A glycine, a residue with no side chain to offer, sits at the heart of the site we are looking at. It lies next to an aspartate on a surface built largely of strands. Our target is a LytTR family transcriptional regulator from Emticicia, possibly a single domain of it, and our binder is a nanobody.

Here is the target: MKLIANIPLEQILFLQADINYTQIFLSCGRTLLSGFTLKKYEDFFEQENFLRVHRSYLINRNHIHHYDSSSSNIYLSDGTVIGVSRRRRDMIQSMVA

And here is the starting design: QVQLVESGGGLVQAGGSLRLSCAASGNISSYSSLGWYRQTPGSQRELVATIWPLLRSGAGNTNYVDSVKGRFTISGDNAKNTVYLQMSSLKPEDTAVYYCNLRERDDDDGRIYPYWGQGTQVTVSS

Co-folded model of the target and the binder:
């Protein structure tokens, strides 16, 4: 993962799938485009504090501002709003509540 | 397709106040958020404050970087698609180019689309 090799993990807010690519959203507001799939990043971050909350989203748990269970939306520290897939709602509720 | 226009920057003495405005044109989804970032030469851009547009979700959520808490207030006017950053008790360390950012979550595909303004200079003299 050369693209992110020199990026501190705390600077990664979340990753968003874009067909066969992955957009990486950084805390400075910039985005990077990676040729690896979101699943490859999920596997790469297996031992880190990242959560797969949707088929299209892998988020850094350290950047969760709060979770709204009534809407199933995660609110990140930069104001980004990410929907949790139906299949993952129970797991996410137990992990972020 | 979405355009952001910042205004309100300028030169002010330490201890003074400025109000930045960010007006968004175009359609904004229910789960979009607006925020302010700032950048000094030689540094990375940093988040200053963010707010969700206030729709039906109740009071908007806000977040501030620690260095501006108690001095800066972010607010919105949904009728004008405009977000404000009221800056008070300004310090020379607040000197930067301030950028407006929109994180739009598309209602159809659920994807996040970032949009940026061109920036407005804030200069705080000692």

Every structure and every effect on binding comes from prediction, not from the bench. Numbering runs sequentially along each chain, without an antibody scheme.

At the start, the binder's Ser33, Thr50 and Trp52 gather around that glycine, target Gly79, while CDR3 reaches across to target Phe14, Gln16 and Phe25. We make each variant from the best design so far, the reference. Edited residues are always the binder's, and the residues they touch are the target's.

## Variant 1: Gly58→Asn

We begin in CDR2, where Gly58 has no lasting contact with the target. Put asparagine there, and the design should come out ahead, so it becomes the reference. Asn58 makes no lasting contact either. Elsewhere, binder Leu55 meets target Tyr75 and binder Arg111 meets target Gln16, while binder Leu47 leaves target Asp78. Any benefit is probably indirect, through the loop's shape.

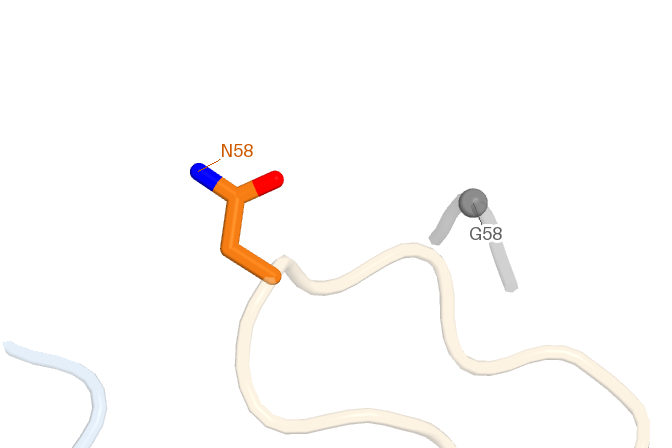
Gly58→Asn, with the old binder laid onto the new pose: old side chains are gray, new ones orange and target residues blue, though none is near enough to draw here. In every panel, a dashed line is a polar contact in that particular model; the text follows the consensus of the predictions, so the two can differ.

## Variant 2: Tyr31→His

In CDR1, Tyr31 lies against Asn73 and Val81 and hydrogen-bonds to Asn73. The predicted consequence of histidine is greatly weakened binding. No reliable pose emerges, so we can only suspect that the smaller, more polar ring covers this patch poorly.

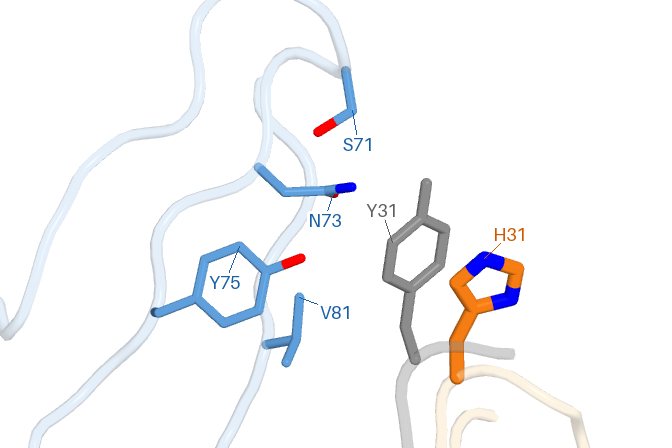
Tyr31→His, laid onto the reference pose beside target Asn73, Tyr75 and Val81.

## Variant 3: Ile112→Leu

Ile112, in CDR3, nestles among Phe14, Gln16, Phe25, Tyr57 and Thr80, its backbone hydrogen-bonded to Gln16. We note leucine as a worse binder, by prediction. It keeps only Phe14 and Thr80 and loses the hydrogen bond. The two side chains are isomers, so this largely aromatic pocket seems sensitive to where the chain branches.

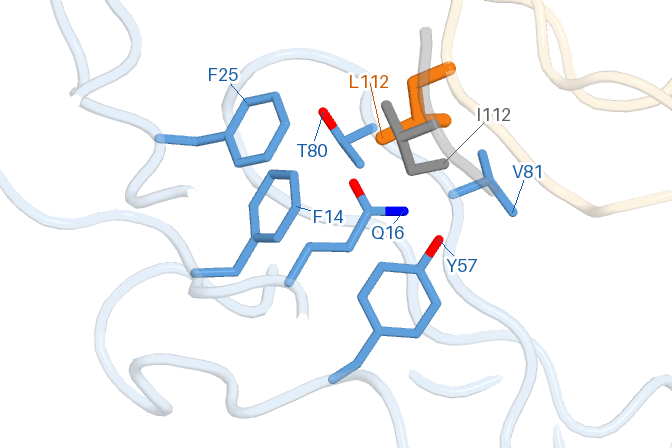
Ile112→Leu among target Phe14, Gln16, Phe25, Tyr57 and Thr80.

## Variant 4: Arg103→Lys

Arg103, also in CDR3, forms a salt bridge with Asp78, hydrogen-bonds to Thr80 and touches Phe25. The computed affinity with lysine exceeds that of the reference, and we carry the edit forward. Lys103 gives up Phe25 but keeps the salt bridge, bonds to the Asp78 backbone and rests against Asp78 and Thr80. Binder Leu47 returns to Asp78 too. A compact charged tip may simply fit this corner better.

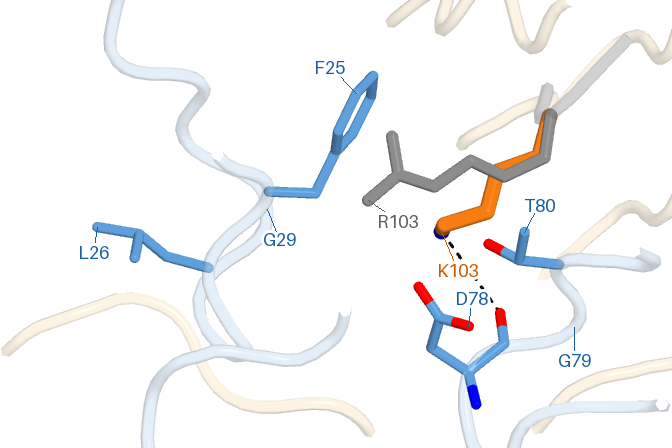
Arg103→Lys near target Phe25, Asp78 and Thr80.

## Variant 5: Ser32→Asp

Ser32 of CDR1 has no regular partner on the target. With aspartate, the modelled association seems to deteriorate. Asp32 reaches Val81, and CDR2 picks up contacts, but binder Tyr31 loses Val81 and binder Tyr37 loses target Cys28. Trading an aromatic ring for a carboxylate beside a valine is plausibly a poor bargain.

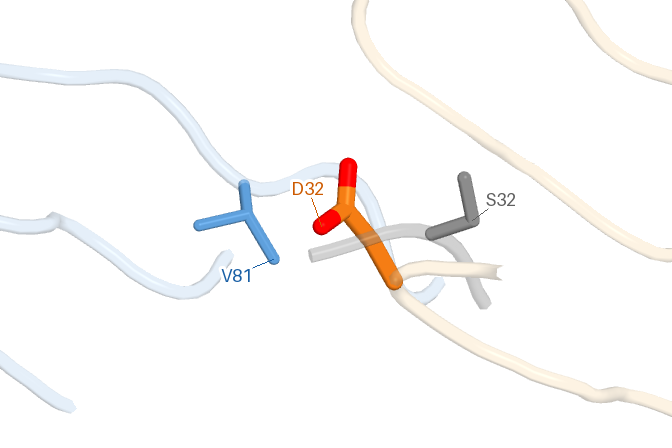
Ser32→Asp beside target Val81.

## Variant 6: Trp52→Tyr

Trp52, in CDR2, covers Tyr75, Gly79 and Val81 and hydrogen-bonds to the Gly79 backbone. If we try tyrosine, it is expected to fall far behind the reference. Tyr52 still touches Tyr75 and Gly79, but swaps Val81 for His65 and bonds to the Leu76 backbone instead. The broad indole probably does better at covering the glycine and bonding to it at once.

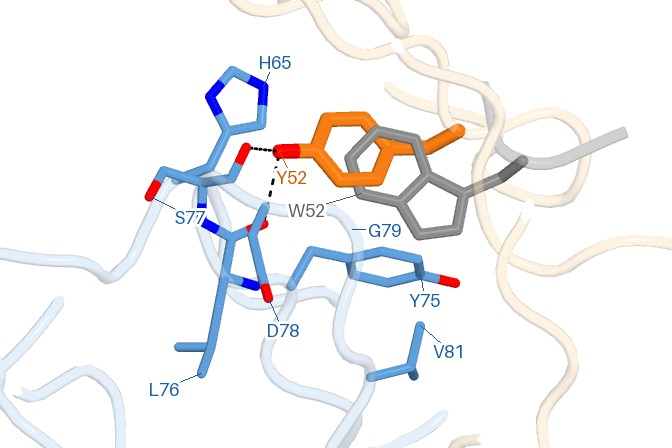
Trp52→Tyr with target His65, Tyr75, Leu76, Gly79 and Val81.

## Variant 7: Arg105→Leu

Arg105 of CDR3 lies along Val81, hydrogen-bonding to its backbone and to Asn73. Leucine brings sharply weakened binding in the prediction. The binder cannot be placed with confidence, but a leucine side chain could make neither bond, which is a likely cause.

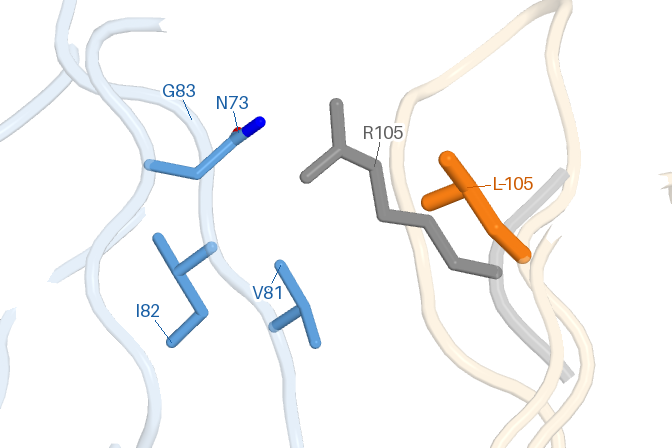
Arg105→Leu, laid onto the reference pose near target Asn73 and Val81.

## Variant 8: Ser33→Gly

Back in CDR1, Ser33 touches Gly79 and hydrogen-bonds to its backbone. The computed verdict on glycine: probably a much worse binder. We have no dependable pose to inspect. Removing the hydroxyl presumably costs that bond, and glycine may also loosen the chain.

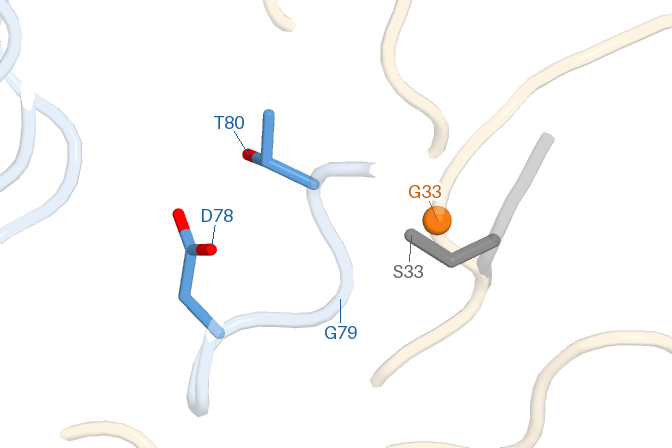
Ser33→Gly, laid onto the reference pose by target Asp78, Gly79 and Thr80.

## Variant 9: Tyr31→Asp

In the current reference, Tyr31 leans on Val81. The predicted affinity with aspartate trails the reference by a long way, and the pose is uncertain. Taken with histidine, this suggests that the position needs a large ring with a generous nonpolar face.

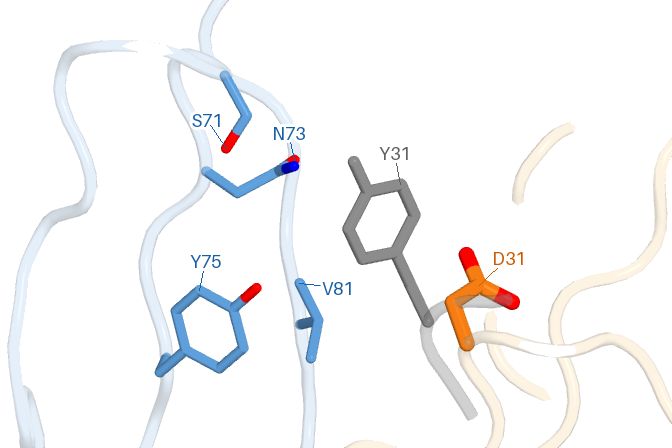
Tyr31→Asp, laid onto the reference pose beside target Asn73, Tyr75 and Val81.

## Variant 10: Ile112→Tyr

Ile112 now touches Phe14 and Thr80, with its backbone bonded to Gln16. With tyrosine, the computed association appears to deteriorate badly. The backbone bond and Thr80 remain, while Phe25 replaces Phe14. So an aromatic pocket need not welcome another ring; this one is probably too bulky to sit as isoleucine does.

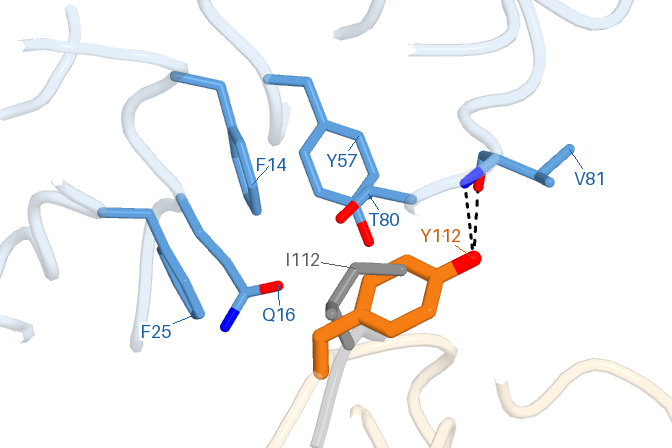
Ile112→Tyr among target Phe14, Gln16, Phe25 and Thr80.

## Variant 11: Ser33→Phe

We return to Ser33, still bonded to the Gly79 backbone. Try phenylalanine, and the prediction puts it far behind the reference. No convincing complex forms. The ring cannot make the hydroxyl's bond and probably lacks room so close to the target's main chain.

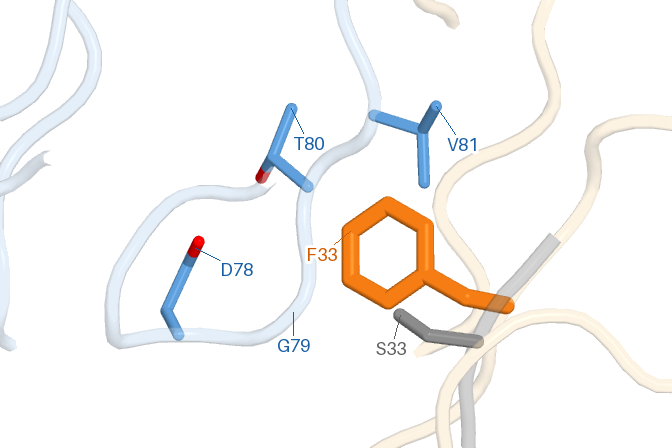
Ser33→Phe near target Asp78, Gly79, Thr80 and Val81.

## Variant 12: Arg111→Leu

Arg111, in CDR3, touches Gln16, forms a salt bridge with Asp18, and hydrogen-bonds to Gln23 and the Ala17 backbone. The predicted consequence of leucine is strengthened binding, and this becomes our reference. Leu111 keeps only Gln16, while its neighbour Ile112 gains target Tyr57. The contacts alone hardly explain the gain. Perhaps those polar bonds barely repay the cost of shedding water and pinning down an arginine.

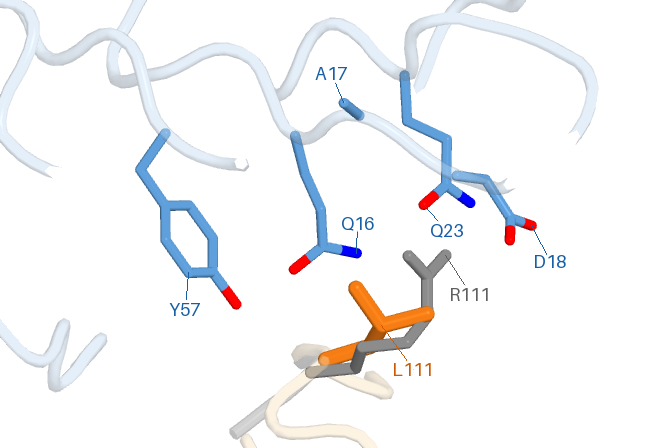
Arg111→Leu with target Gln16, Ala17, Asp18 and Gln23.

## Variant 13: Lys103→Arg

Lys103 holds Asp78 by both side chain and backbone, and touches Thr80. What if we restore arginine? We mark it as a much worse binder, by prediction. Arg103 keeps the Asp78 contacts but loses Thr80. Meanwhile, binder Trp52 loses its bond to target Gly79, and binder Leu55 and Ala59 leave target Tyr75 and His66. The larger head group may be unsettling CDR2.

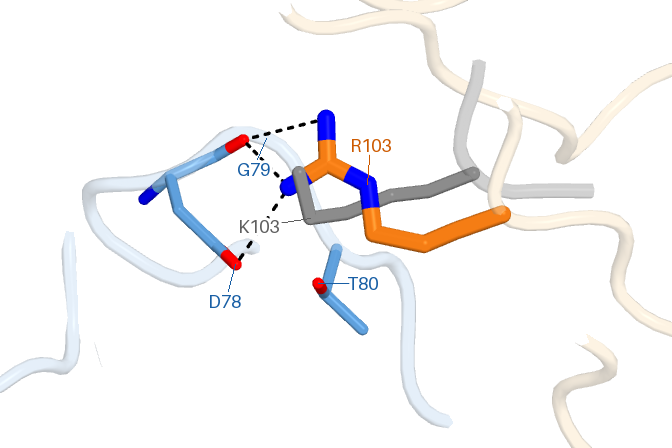
Lys103→Arg beside target Asp78, Gly79 and Thr80.

## Variant 14: Gly110→Leu

Gly110 of CDR3 hydrogen-bonds through its backbone to Tyr57. The modelled affinity with leucine falls far short of the reference. Without a trustworthy pose we are guessing, but the loop may need a backbone bend that comes easily only to glycine.

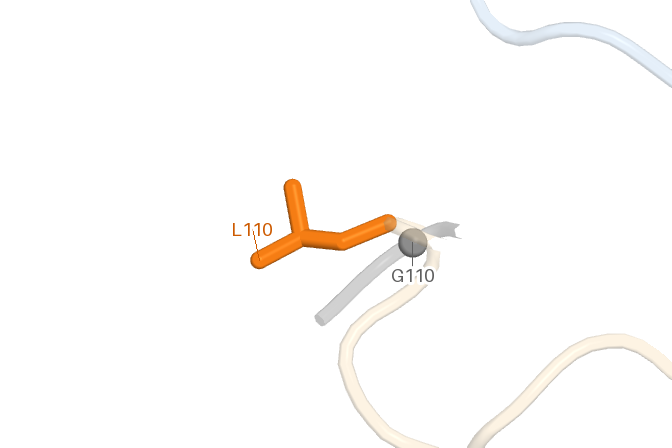
Gly110→Leu, laid onto the reference pose, with no target residue near enough to draw.

## Variant 15: Lys103→Ser

Now take Lys103, with its hold on Asp78 and Thr80, and shorten it to serine. The predicted association deteriorates severely, and the binder finds no clear placement. Serine is uncharged and short, so the missing salt bridge is a natural suspect, although arginine tells us that charge is only part of the fit.

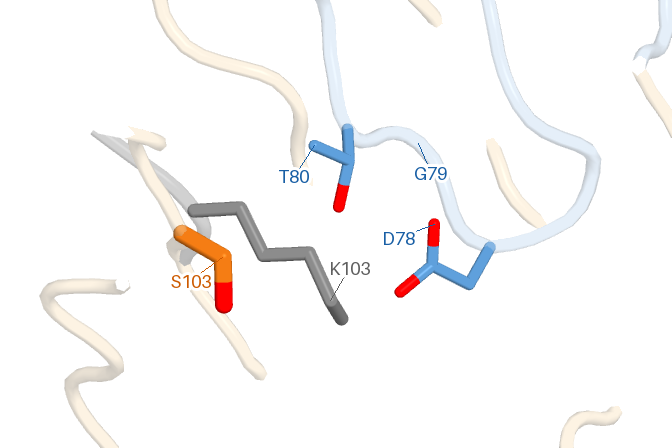
Lys103→Ser, laid onto the reference pose by target Asp78, Gly79 and Thr80.

## Variant 16: Leu111→Ile

Leu111 rests against Gln16. If isoleucine takes its place, the variant is expected to come out behind the reference. Ile111 touches the same residue, so the contacts offer no explanation. Branching next to the backbone may suit this point in the loop less well.

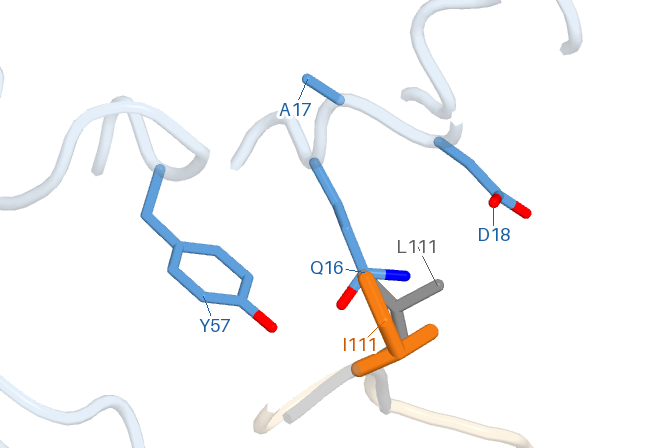
Leu111→Ile near target Gln16, Ala17, Asp18 and Tyr57.

## Variant 17: Ile112→Ser

In this reference, Ile112 contacts Phe14, Phe25, Tyr57 and Thr80 and retains its backbone bond to Gln16. The computed result of serine is far weaker binding. Ser112 only grazes those residues, and its small polar side chain probably leaves the pocket underfilled.

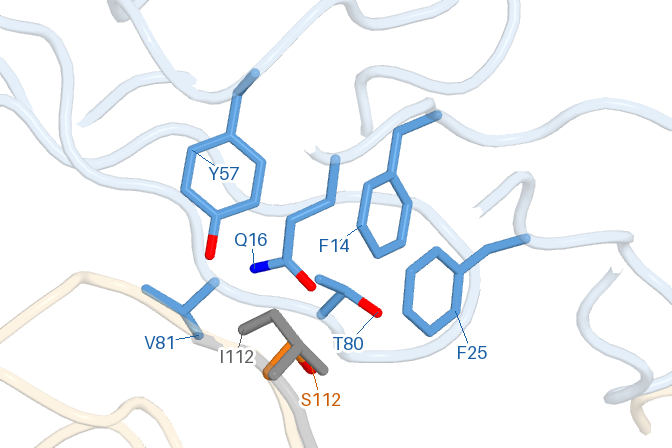
Ile112→Ser among target Phe14, Gln16, Phe25, Tyr57 and Thr80.

## Variant 18: Ile112→Arg

From the same pocket, we exchange Ile112 for arginine. The prediction reads: probably a far worse binder. Arg112 makes no sustained contact, and the interface rearranges, with binder Leu111 moving onto target Phe14 and binder Thr50 leaving target Gly79. Burying a charge among these rings is presumably too costly.

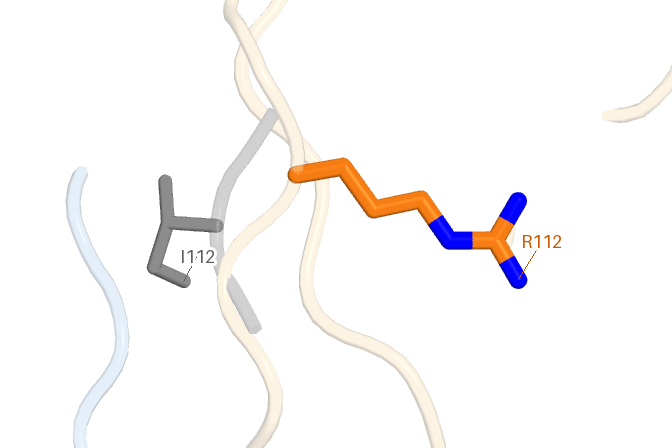
Ile112→Arg, with the old binder laid onto the new pose and no target residue near enough to draw.

## Variant 19: Leu111→Phe

Next door, Leu111 has Gln16 as its partner. The predicted affinity with phenylalanine trails that of the reference. Phe111 keeps Gln16 and adds Asp18, but a nonpolar ring beside a carboxylate probably earns little. More contact need not mean a better fit.

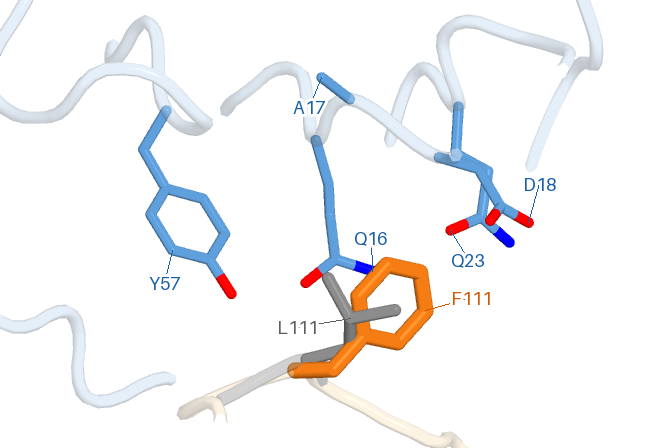
Leu111→Phe with target Gln16, Asp18, Gln23 and Tyr57.

## What this target wants

The best design carries Gly58→Asn, Arg103→Lys and Arg111→Leu. It is predicted to bind far better than the start, and its interface is modelled with confidence.

Here is its sequence: QVQLVESGGGLVQAGGSLRLSCAASGNISSYSSLGWYRQTPGSQRELVATIWPLLRSNAGNTNYVDSVKGRFTISGDNAKNTVYLQMSSLKPEDTAVYYCNLKERDDDDGLIYPYWGQGTQVTVSS

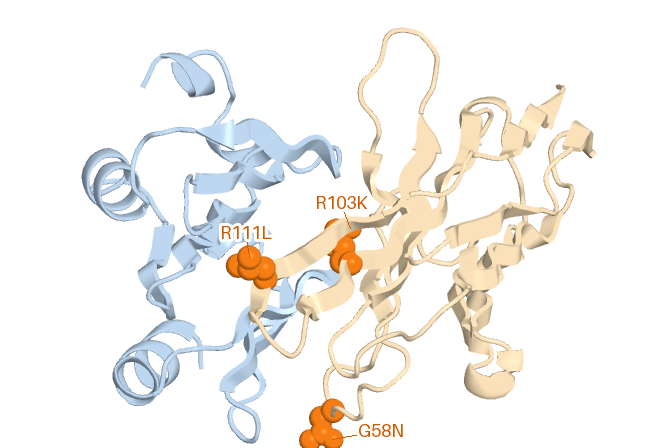
The whole final complex, with the target pale blue, the binder pale orange and the side chains that differ from the start as orange spheres.

So what do the predictions favor? Around target Gly79, they favor a binder that bonds to the backbone, using a small hydroxyl at Ser33 and a broad indole at Trp52. Against target Asp78, they favor the long reach and compact charge of Lys103. Over target Asn73 and Val81, they favor the ring of Tyr31 and the hydrogen bonds of Arg105.

In the target pocket formed by Phe14, Phe25, Tyr57 and Thr80, they prefer the binder's Ile112 to every alternative we have seen, even leucine. The loop leading into it does best with Gly110 and Leu111, and Asn58 appears to help from outside the interface.

The predictions argue against an acid at binder position 31 or 32, bulk at 33 or 110, and a small polar, charged or aromatic residue at 112. They also ask us to judge each salt bridge in its setting: the one to target Asp78 looks worth keeping, while the one to target Asp18 can be given up.